# A helical minibinder against the thiosulfate sulfurtransferase GlpE

The site on GlpE, a thiosulfate sulfurtransferase from Oceanospirillaceae, posed a problem of mixed chemistry. Alanine, leucine, proline, methionine and phenylalanine offered nonpolar surface, but aspartates and glutamates lay close beside them. A binder had to cover the former without stranding the latter away from water or a polar partner.

Target sequence: MTYTCIDIADALPILEDNAAIVDIRDPASYQTSHMTNAISLNNDNVQEFIDSTDQERPIIVCCYHGNSSKGAAEYLASQGFKQVYSLNGGFSQWSAMFPEQCEAGQA

Starting sequence of the 84-residue minibinder: NEEEEKEVTKEEFKKELEEFVELMEKHRNAASKRMILFVREMQKFLKQIEKEEDASDEAIQERMRMFIEMARKQKRKILKAAKQ

A model of the two together, with the target as the first chain:
């Protein structure tokens, strides 16, 4: 089980293919702005996510800049997910390129 | 308005986009869905900045450079695939 690092251009068709987006940043950063439809993933809900998500479903892991998402992606791949991706540039690059494809969380 | 040490013009952005599209058309076998989707995003952005008189805004400059950098990566992939 391994993960793949992808650039924004690589993510576009994966997102069209119903990928799950998991955001591992702190809750305040997620609430301020995150990729549209991203799930905030943390220690409190990671096991529920693993248990409730089809292992065949693609997963894109997003952090601030694309570094810490590699460790989270590796962990999810170790749990049996077949298609796990770490987004290069993280939310910083995503929001700079596609500000219209971001949303705020509920307070 | 003296913040252009890394200056990109709308004309440069448009030229990069046109070059990318021409390369994809010339090498249809090497073009991919991700390249087509990325070109669509570049075209949307070009339409936005053509409405704007001033492309020197720092956020617009950064978006242009990011798009151009990624377009150049994909052009290199097309050319590499076409060699093979």
């Amino acid at each position: 089980m391994t993960y793949t690092c992808i650039d924004i251009a690589d993510a576009l068709p994966i997102l069209e293919d119903n990928a799950a987006i998991v955001d591992i940043r702190d809750p305040a950063s997620y609430q301020t702005s995150h990729m549209t439809n991203a799930i905030s993933l943390n220690n409190d809900n990671v096991q529920e996510f693993i248990d409730s998500t089809d292992q065949e479903r693609p997963i894109i892991v997003c952090c601030y800049h694309g570094n810490s998402s590699k460790g989270a992606a590796e962990y999810l791949a170790s749990q049996g997910f077949k298609q796990v991706y770490s987004l290069n540039g993280g939310f910083s690059q995503w929001s700079a390129m596609f500000p219209e494809q971001c949303e705020a969380g509920q307070a | 308005n003296e913040e252009e040490e890394k200056e990109v013009t709308k004309e440069e952005f448009k030229k990069e986009l046109e070059e990318f599209v021409e390369l994809m058309e010339k090498h249809r076998n090497a073009a991919s869905k991700r390249m087509i989707l990325f070109v669509r995003e570049m075209q949307k952005f070009l339409k936005q900045i053509e409405k704007e008189e001033d492309a020197s805004d720092e956020a617009i400059q950064e978006r242009m450079r990011m798009f151009i950098e990624m377009a150049r990566k994909q052009k290199r992939k097309i050319l590499k695939a076409a060699k093979q």

The binder met the site with its second and third helices. Each trial altered the incumbent, the best design up to that point, and was compared with it. All structures and binding effects here were computed rather than measured, and they may be mistaken.

## The nonpolar surface around target Met97

Trial 1, Met66→Glu, produced a large predicted loss. Met66, on the binder's third helix, had rested against target Gln93, Ala96 and Met97, whereas the glutamate variant could not be placed on the target with confidence. A carboxylate is costly to remove from water, and this largely nonpolar patch probably offered nothing in return. The starting design remained the incumbent.

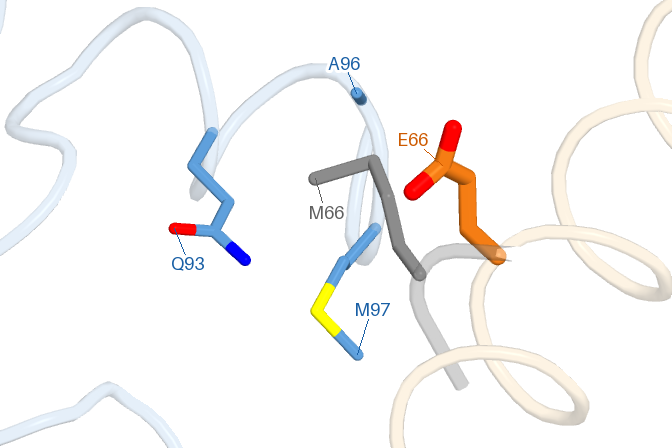
Met66→Glu beside target Gln93, Ala96 and Met97, with the old side chain in gray, the new one in orange and target residues in blue. Each close-up shows one of several predicted models, with close polar atoms joined by dashes; the text follows the consensus of the predictions, so the two can differ.

With Phe38→Leu in trial 2, predicted affinity rose, and the variant became the incumbent. The phenylalanine on the second helix had contacted target Ala9, Leu12 and Met97, while leucine only grazed Leu12. Elsewhere, binder Arg40 gained a salt bridge to target Glu16, and binder Met70 reached Ala9. The smaller side chain may have let the helices settle more favorably, since its own contacts did not explain the gain.

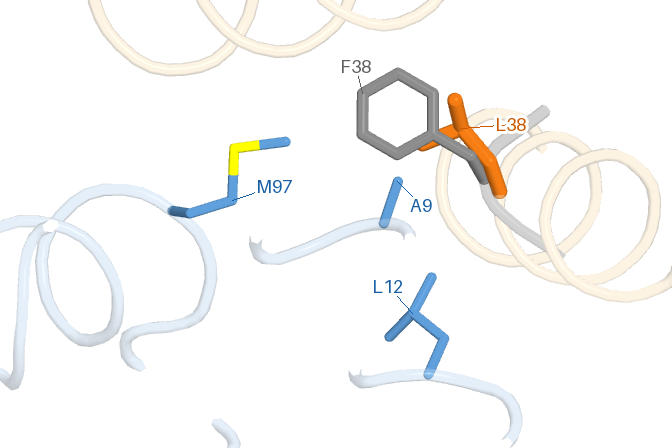
Phe38→Leu with target Ala9, Leu12 and Met97.

## The polar edge at target Asp10

Arg34→Ser, in trial 3, was expected to be a much stronger binder and was carried forward. Arginine, on the second helix, had lain against target Ala9 and Pro13 and formed a salt bridge with Asp10. Serine kept the Pro13 contact and hydrogen-bonded to Asp10 instead. Binder Lys77 took up a salt bridge with Asp10 and binder Arg63 gained packing against Met97, although Met70 lost Ala9. A short hydroxyl side chain plausibly satisfied the aspartate while leaving room for another partner to approach it.

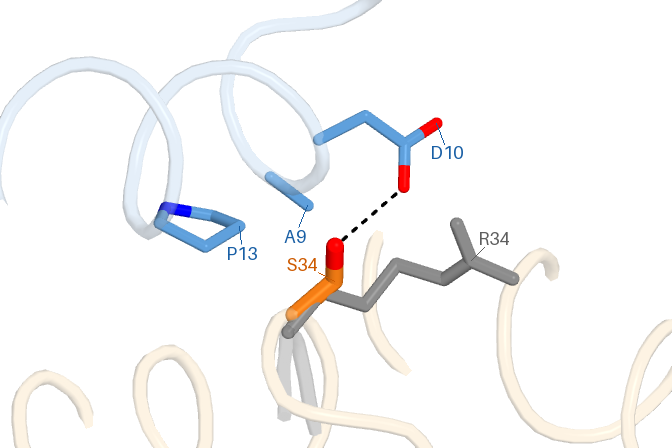
Arg34→Ser with target Ala9, Asp10 and Pro13.

In trial 4, Ser34→Phe made predicted affinity fall sharply. Serine had engaged target Asp10 and Pro13, but with phenylalanine no reliable binding arrangement emerged. Size alone was an unlikely explanation, because the long arginine had been accommodated. Arginine, however, can bend and donate hydrogen bonds, whereas a rigid phenyl ring would probably crowd the aspartate without satisfying it. Ser34 stayed.

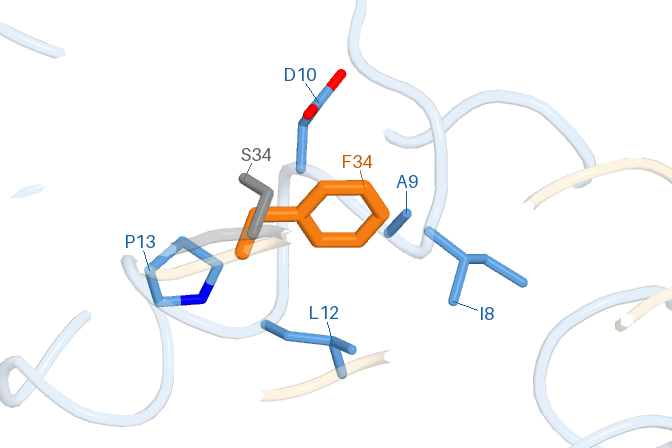
Ser34→Phe, with the variant laid onto the earlier design's pose, near target Ala9, Asp10 and Pro13.

## The loop at target Glu100 and the flank at Asp7

Trial 5 introduced Arg63→Lys, and the variant ranked far lower. Arg63, on the third helix, had hydrogen-bonded to the backbone of target Met97, packed against Met97 and Pro99, and formed a salt bridge with Glu100. The lysine variant had no dependable modelled position on the target. Positive charge alone therefore seemed insufficient: arginine's broad guanidinium group can serve a backbone carbonyl and a carboxylate together more readily than lysine's compact amino group.

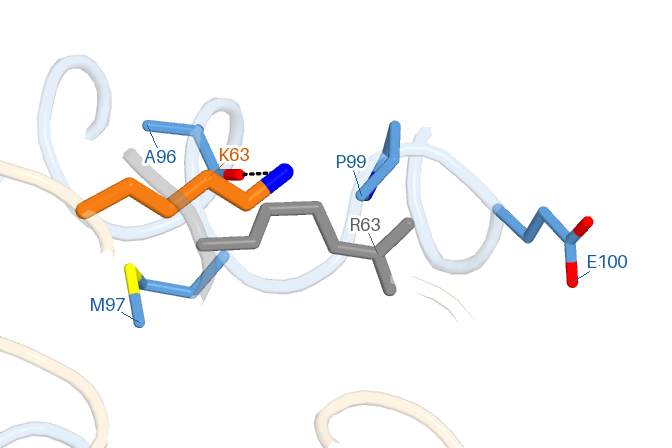
Arg63→Lys with target Ala96, Met97, Pro99 and Glu100.

A large predicted loss also followed Arg63→Asn in trial 6. Arginine's links to target Met97, Pro99 and Glu100 gave way to a complex too uncertain to interpret. Asparagine can donate hydrogen bonds, but it is neutral and was probably too short to span the same partners. The incumbent kept its arginine.

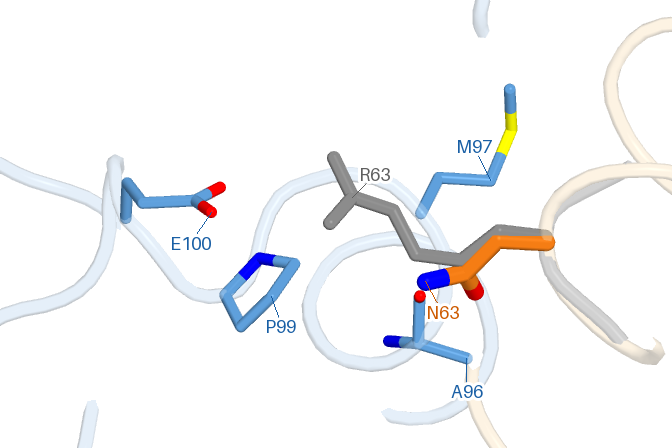
Arg63→Asn, with the variant superimposed on the earlier design's pose, near target Ala96, Met97, Pro99 and Glu100.

Lys73→Asn left predicted affinity essentially unchanged in trial 7. The lysine, farther along the third helix, had formed a salt bridge with target Asp7. Asparagine made no persistent contact, while binder Met70 regained its contact with Ala9. The bridge may have been worth little, as is common for ion pairs open to water, or the new packing may have offset its loss. Lys73 was retained.

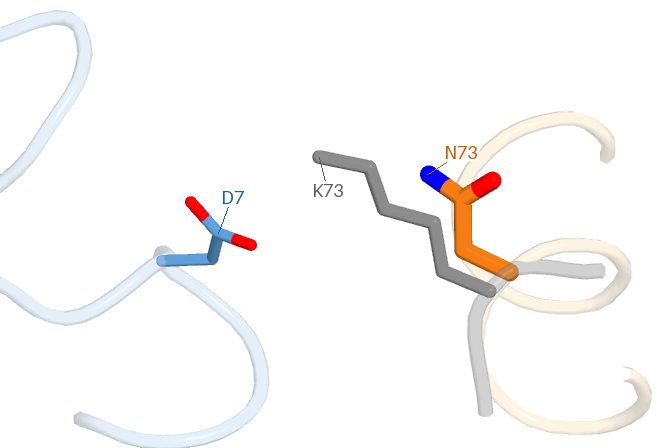
Lys73→Asn beside target Asp7.

In trial 8, Arg63→Ile caused a steep decrease in predicted affinity and was not kept. Isoleucine touched target Ala96, but arginine's backbone hydrogen bond, its salt bridge to Glu100 and its packing on Met97 and Pro99 were all gone. A short, branched hydrocarbon could supply some nonpolar contact, but apparently no replacement for those polar interactions.

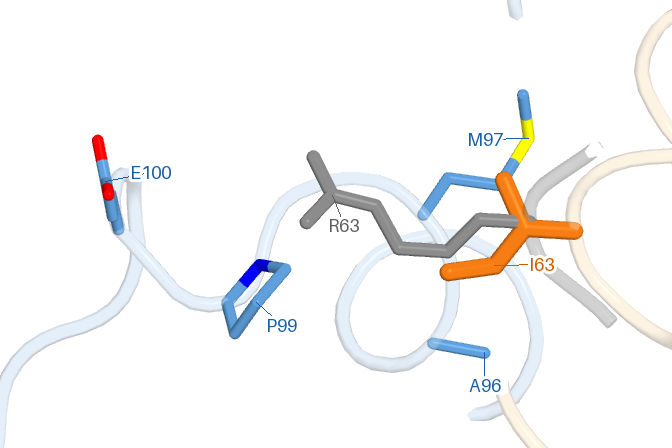
Arg63→Ile with target Ala96, Met97, Pro99 and Glu100.

The Arg63→Tyr variant of trial 9 was expected to be a far weaker binder. Where arginine had joined the target's Met97 backbone to Glu100, tyrosine yielded no trustworthy pose. It offered length and a hydroxyl, but neither charge nor much flexibility. Together, these replacements suggested that the position needed arginine's combination of reach, charge and hydrogen-bonding geometry, and Arg63 remained.

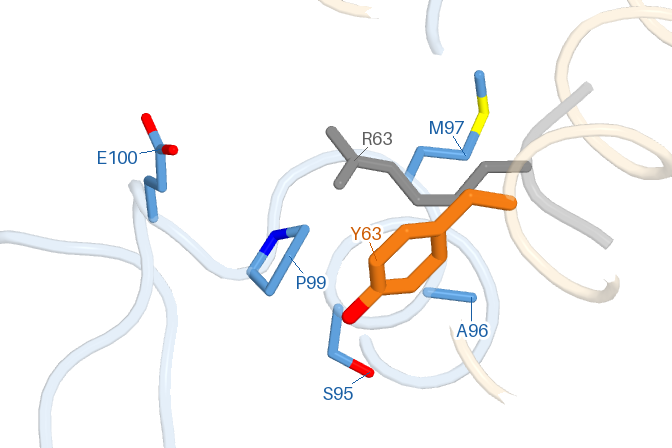
Arg63→Tyr with target Ser95, Ala96, Met97, Pro99 and Glu100.

## The surface from target Ala9 to Met97, and the binder's N-terminus

Trial 10 combined Met66→Leu + Met70→Gln for a predicted gain, and both entered the incumbent. Leu66 kept methionine's contacts with target Gln93 and Met97 but not Ala96. Gln70, a helical turn away, preserved the packing on Ile8 and Met97, extended it to Ala9 and hydrogen-bonded to the Ala9 backbone. Binder Ser34 also gained packing against Asp10, and Leu38 against Ala9.

Leucine kept position 66 nonpolar, while glutamine offered a shape much like methionine's with a polar tip. The new hydrogen bond was a plausible contributor, but neither substitution was tested alone, so the credit belonged to the pair.

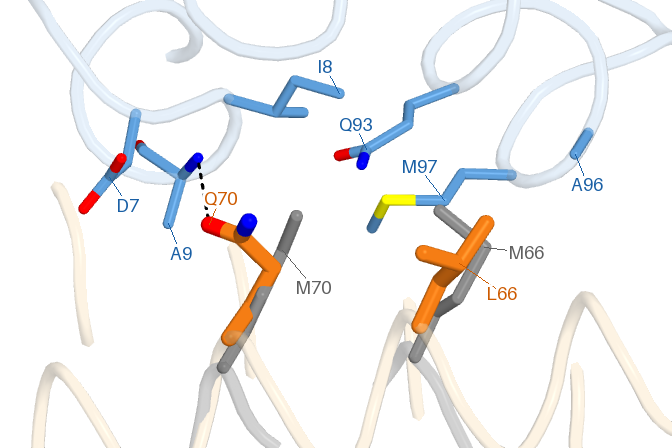
Met66→Leu + Met70→Gln with target Ile8, Ala9, Gln93, Ala96 and Met97.

After Glu2→Asn in trial 11, the design ranked about level with the incumbent. The position lay in a loop at the binder's N-terminus, and neither side chain made lasting contact with the target. Removing a charge so far from the site seemed immaterial, and the substitution was not adopted.

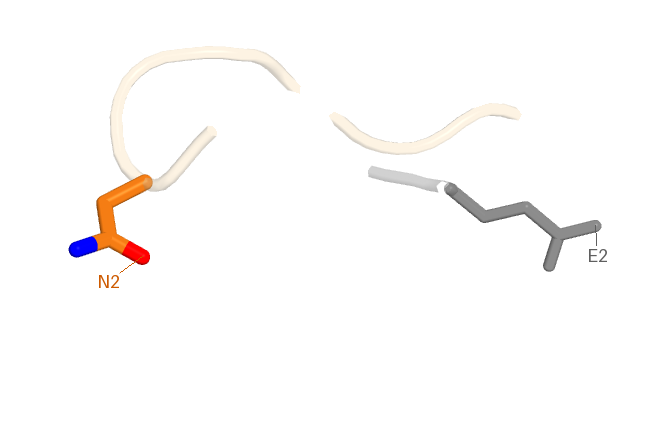
Glu2→Asn, with the old binder laid onto the new pose and no target residue close enough to draw.

Predicted affinity decreased with Gln70→Trp in trial 12. Tryptophan still touched target Ala9, but lost glutamine's backbone hydrogen bond and its contacts with Ile8 and Met97. Binder Leu38 gained contacts with Leu12, Met97 and Phe98, while Phe67 lost Met97 and Phe98, and Ser34 lost Pro13. The bulky indole probably shifted the interface at a spot where slender methionine and glutamine had both fitted. Gln70 was kept.

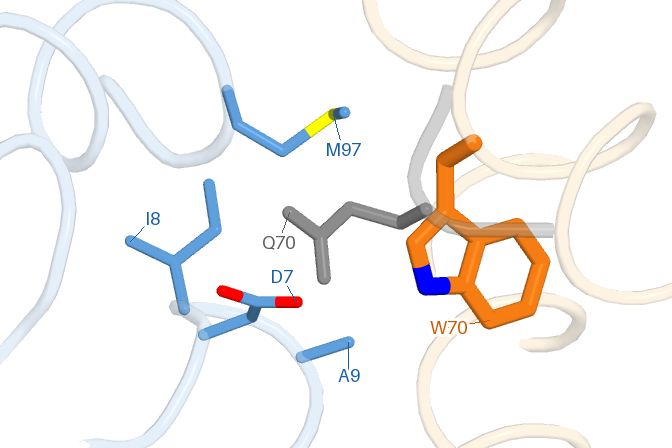
Gln70→Trp with target Asp7, Ile8, Ala9 and Met97.

## The patch at target Leu12 and Phe98, and the binder's outer surfaces

Trial 13, Glu58→Pro, brought no appreciable predicted change. Neither residue had a stable contact with the target. Proline usually disrupts a helix, but this position lay near the beginning of the third helix, where it is more easily tolerated. The incumbent kept Glu58.

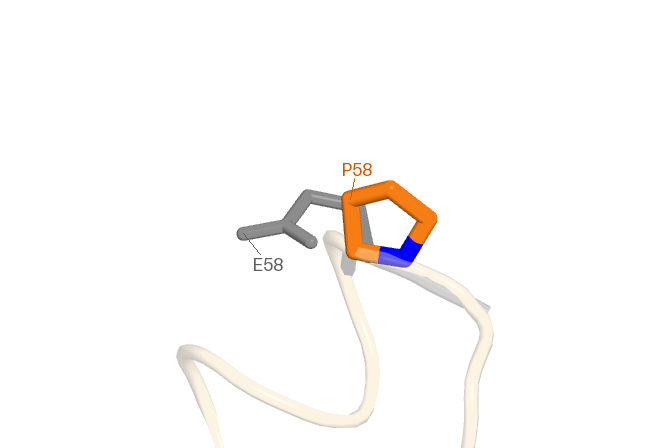
Glu58→Pro, with no target residue near enough to be shown.

The pair Leu37→Phe + Glu41→Thr ranked lower in trial 14, and neither was carried forward. On the second helix, Phe37 contacted target Leu12, Pro13 and Glu16 just as leucine had, and Thr41 contacted Phe98 as glutamate had. However, binder Lys33 lost its salt bridge to Glu16, and Gln70 lost Ile8. The larger ring may have displaced its neighbors, or the β-branched threonine may have suited the helix less well. The trial could not separate these possibilities.

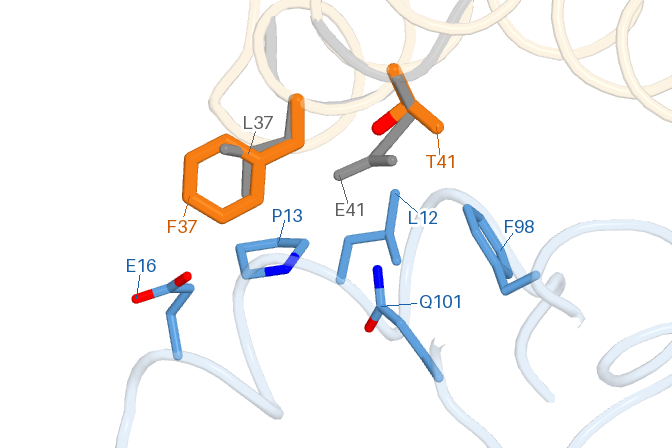
Leu37→Phe + Glu41→Thr with target Leu12, Pro13, Glu16, Phe98 and Gln101.

With Ala81→Lys in trial 15, predicted affinity held steady. Near the end of the third helix, neither alanine nor lysine engaged the target consistently. Although the site was acidic, an extra positive charge without a partner appeared to add nothing, and Ala81 stayed.

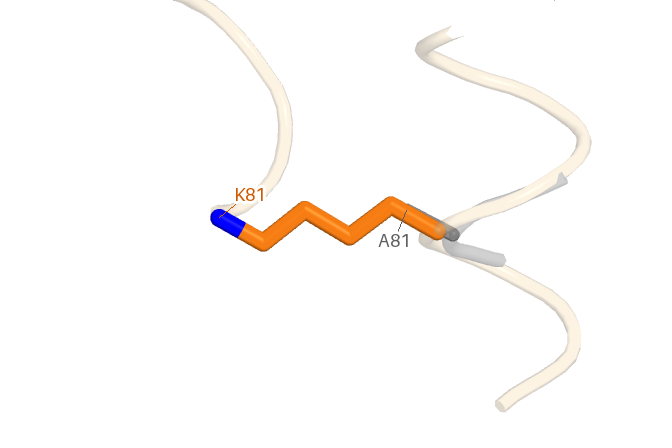
Ala81→Lys, with no target residue within drawing range.

Glu41→His, in trial 16, was expected to bind about as well as the incumbent. Histidine lay against target Phe98, as glutamate had. That contact evidently did not depend on a negative charge, and an aromatic ring brought no clear predicted benefit. Glu41 was left in place.

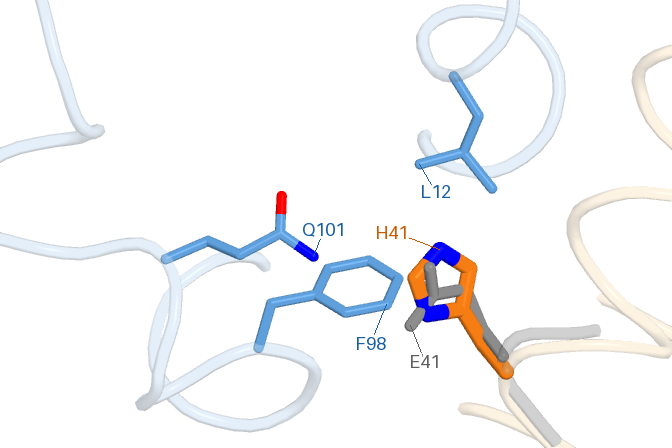
Glu41→His with target Leu12, Phe98 and Gln101.

In trial 17, Met35→Ala gave neither a predicted gain nor a loss. The position sat on the second helix next to Ser34, yet neither methionine nor alanine made sustained contact with the target. Binder Gln70 lost its contact with Ile8, suggesting that this contact alone mattered little. The incumbent was unchanged.

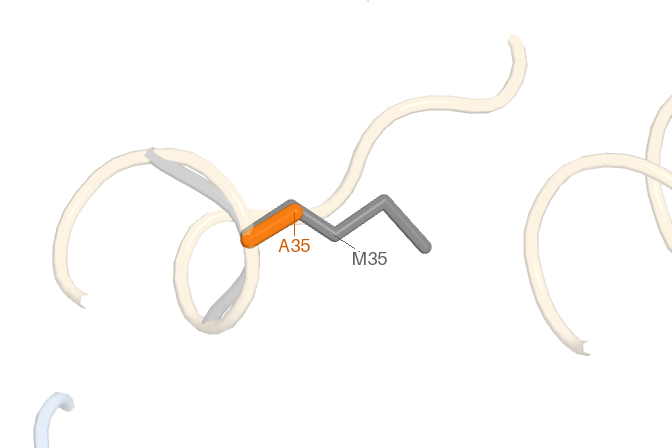
Met35→Ala, with no target residue close enough to appear.

## The assembled interface

The best design was the one from trial 10, carrying Arg34→Ser + Phe38→Leu + Met66→Leu + Met70→Gln. It was expected to be a far stronger binder than the starting design, and its interface was modelled with confidence.

Final sequence: NEEEEKEVTKEEFKKELEEFVELMEKHRNAASKSMILLVREMQKFLKQIEKEEDASDEAIQERMRLFIEQARKQKRKILKAAKQ

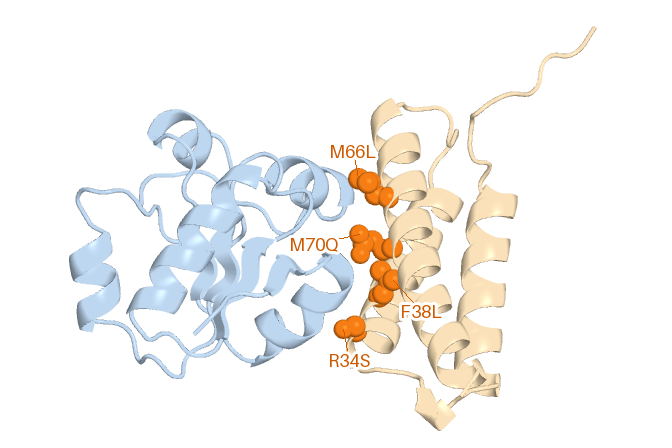
The whole final complex, with the target in pale blue, the binder in pale orange and the side chains that differ from the start as orange spheres.

## What the predictions favored at this site

The clearest preference was for arginine at binder position 63, joining the target's Met97 backbone to Glu100. Lysine, asparagine, isoleucine and tyrosine all brought large predicted losses. At position 34, the predictions favored a small hydrogen-bond donor, serine, facing target Asp10, which binder Gln74 and Lys77 also engaged in the final model.

Between these polar points, the predictions favored side chains of moderate size. Leucine outranked phenylalanine at 38. Leucine at 66, over target Gln93 and Met97, was favored together with glutamine at 70, which reached the Ala9 backbone. Binder Leu37 covered target Leu12 and Pro13, Phe67 covered Met97 and Phe98, and Lys33 paired with Glu16, though none was varied alone.

Position 41 accepted glutamate or histidine, the salt bridge from 73 appeared dispensable, and the substitutions tried at 2, 35, 58 and 81 were neutral. Beyond replacing Arg63, the changes to avoid on these predictions were a carboxylate at 66, large aromatic rings at 34 or 70, and the combination of phenylalanine at 37 with threonine at 41.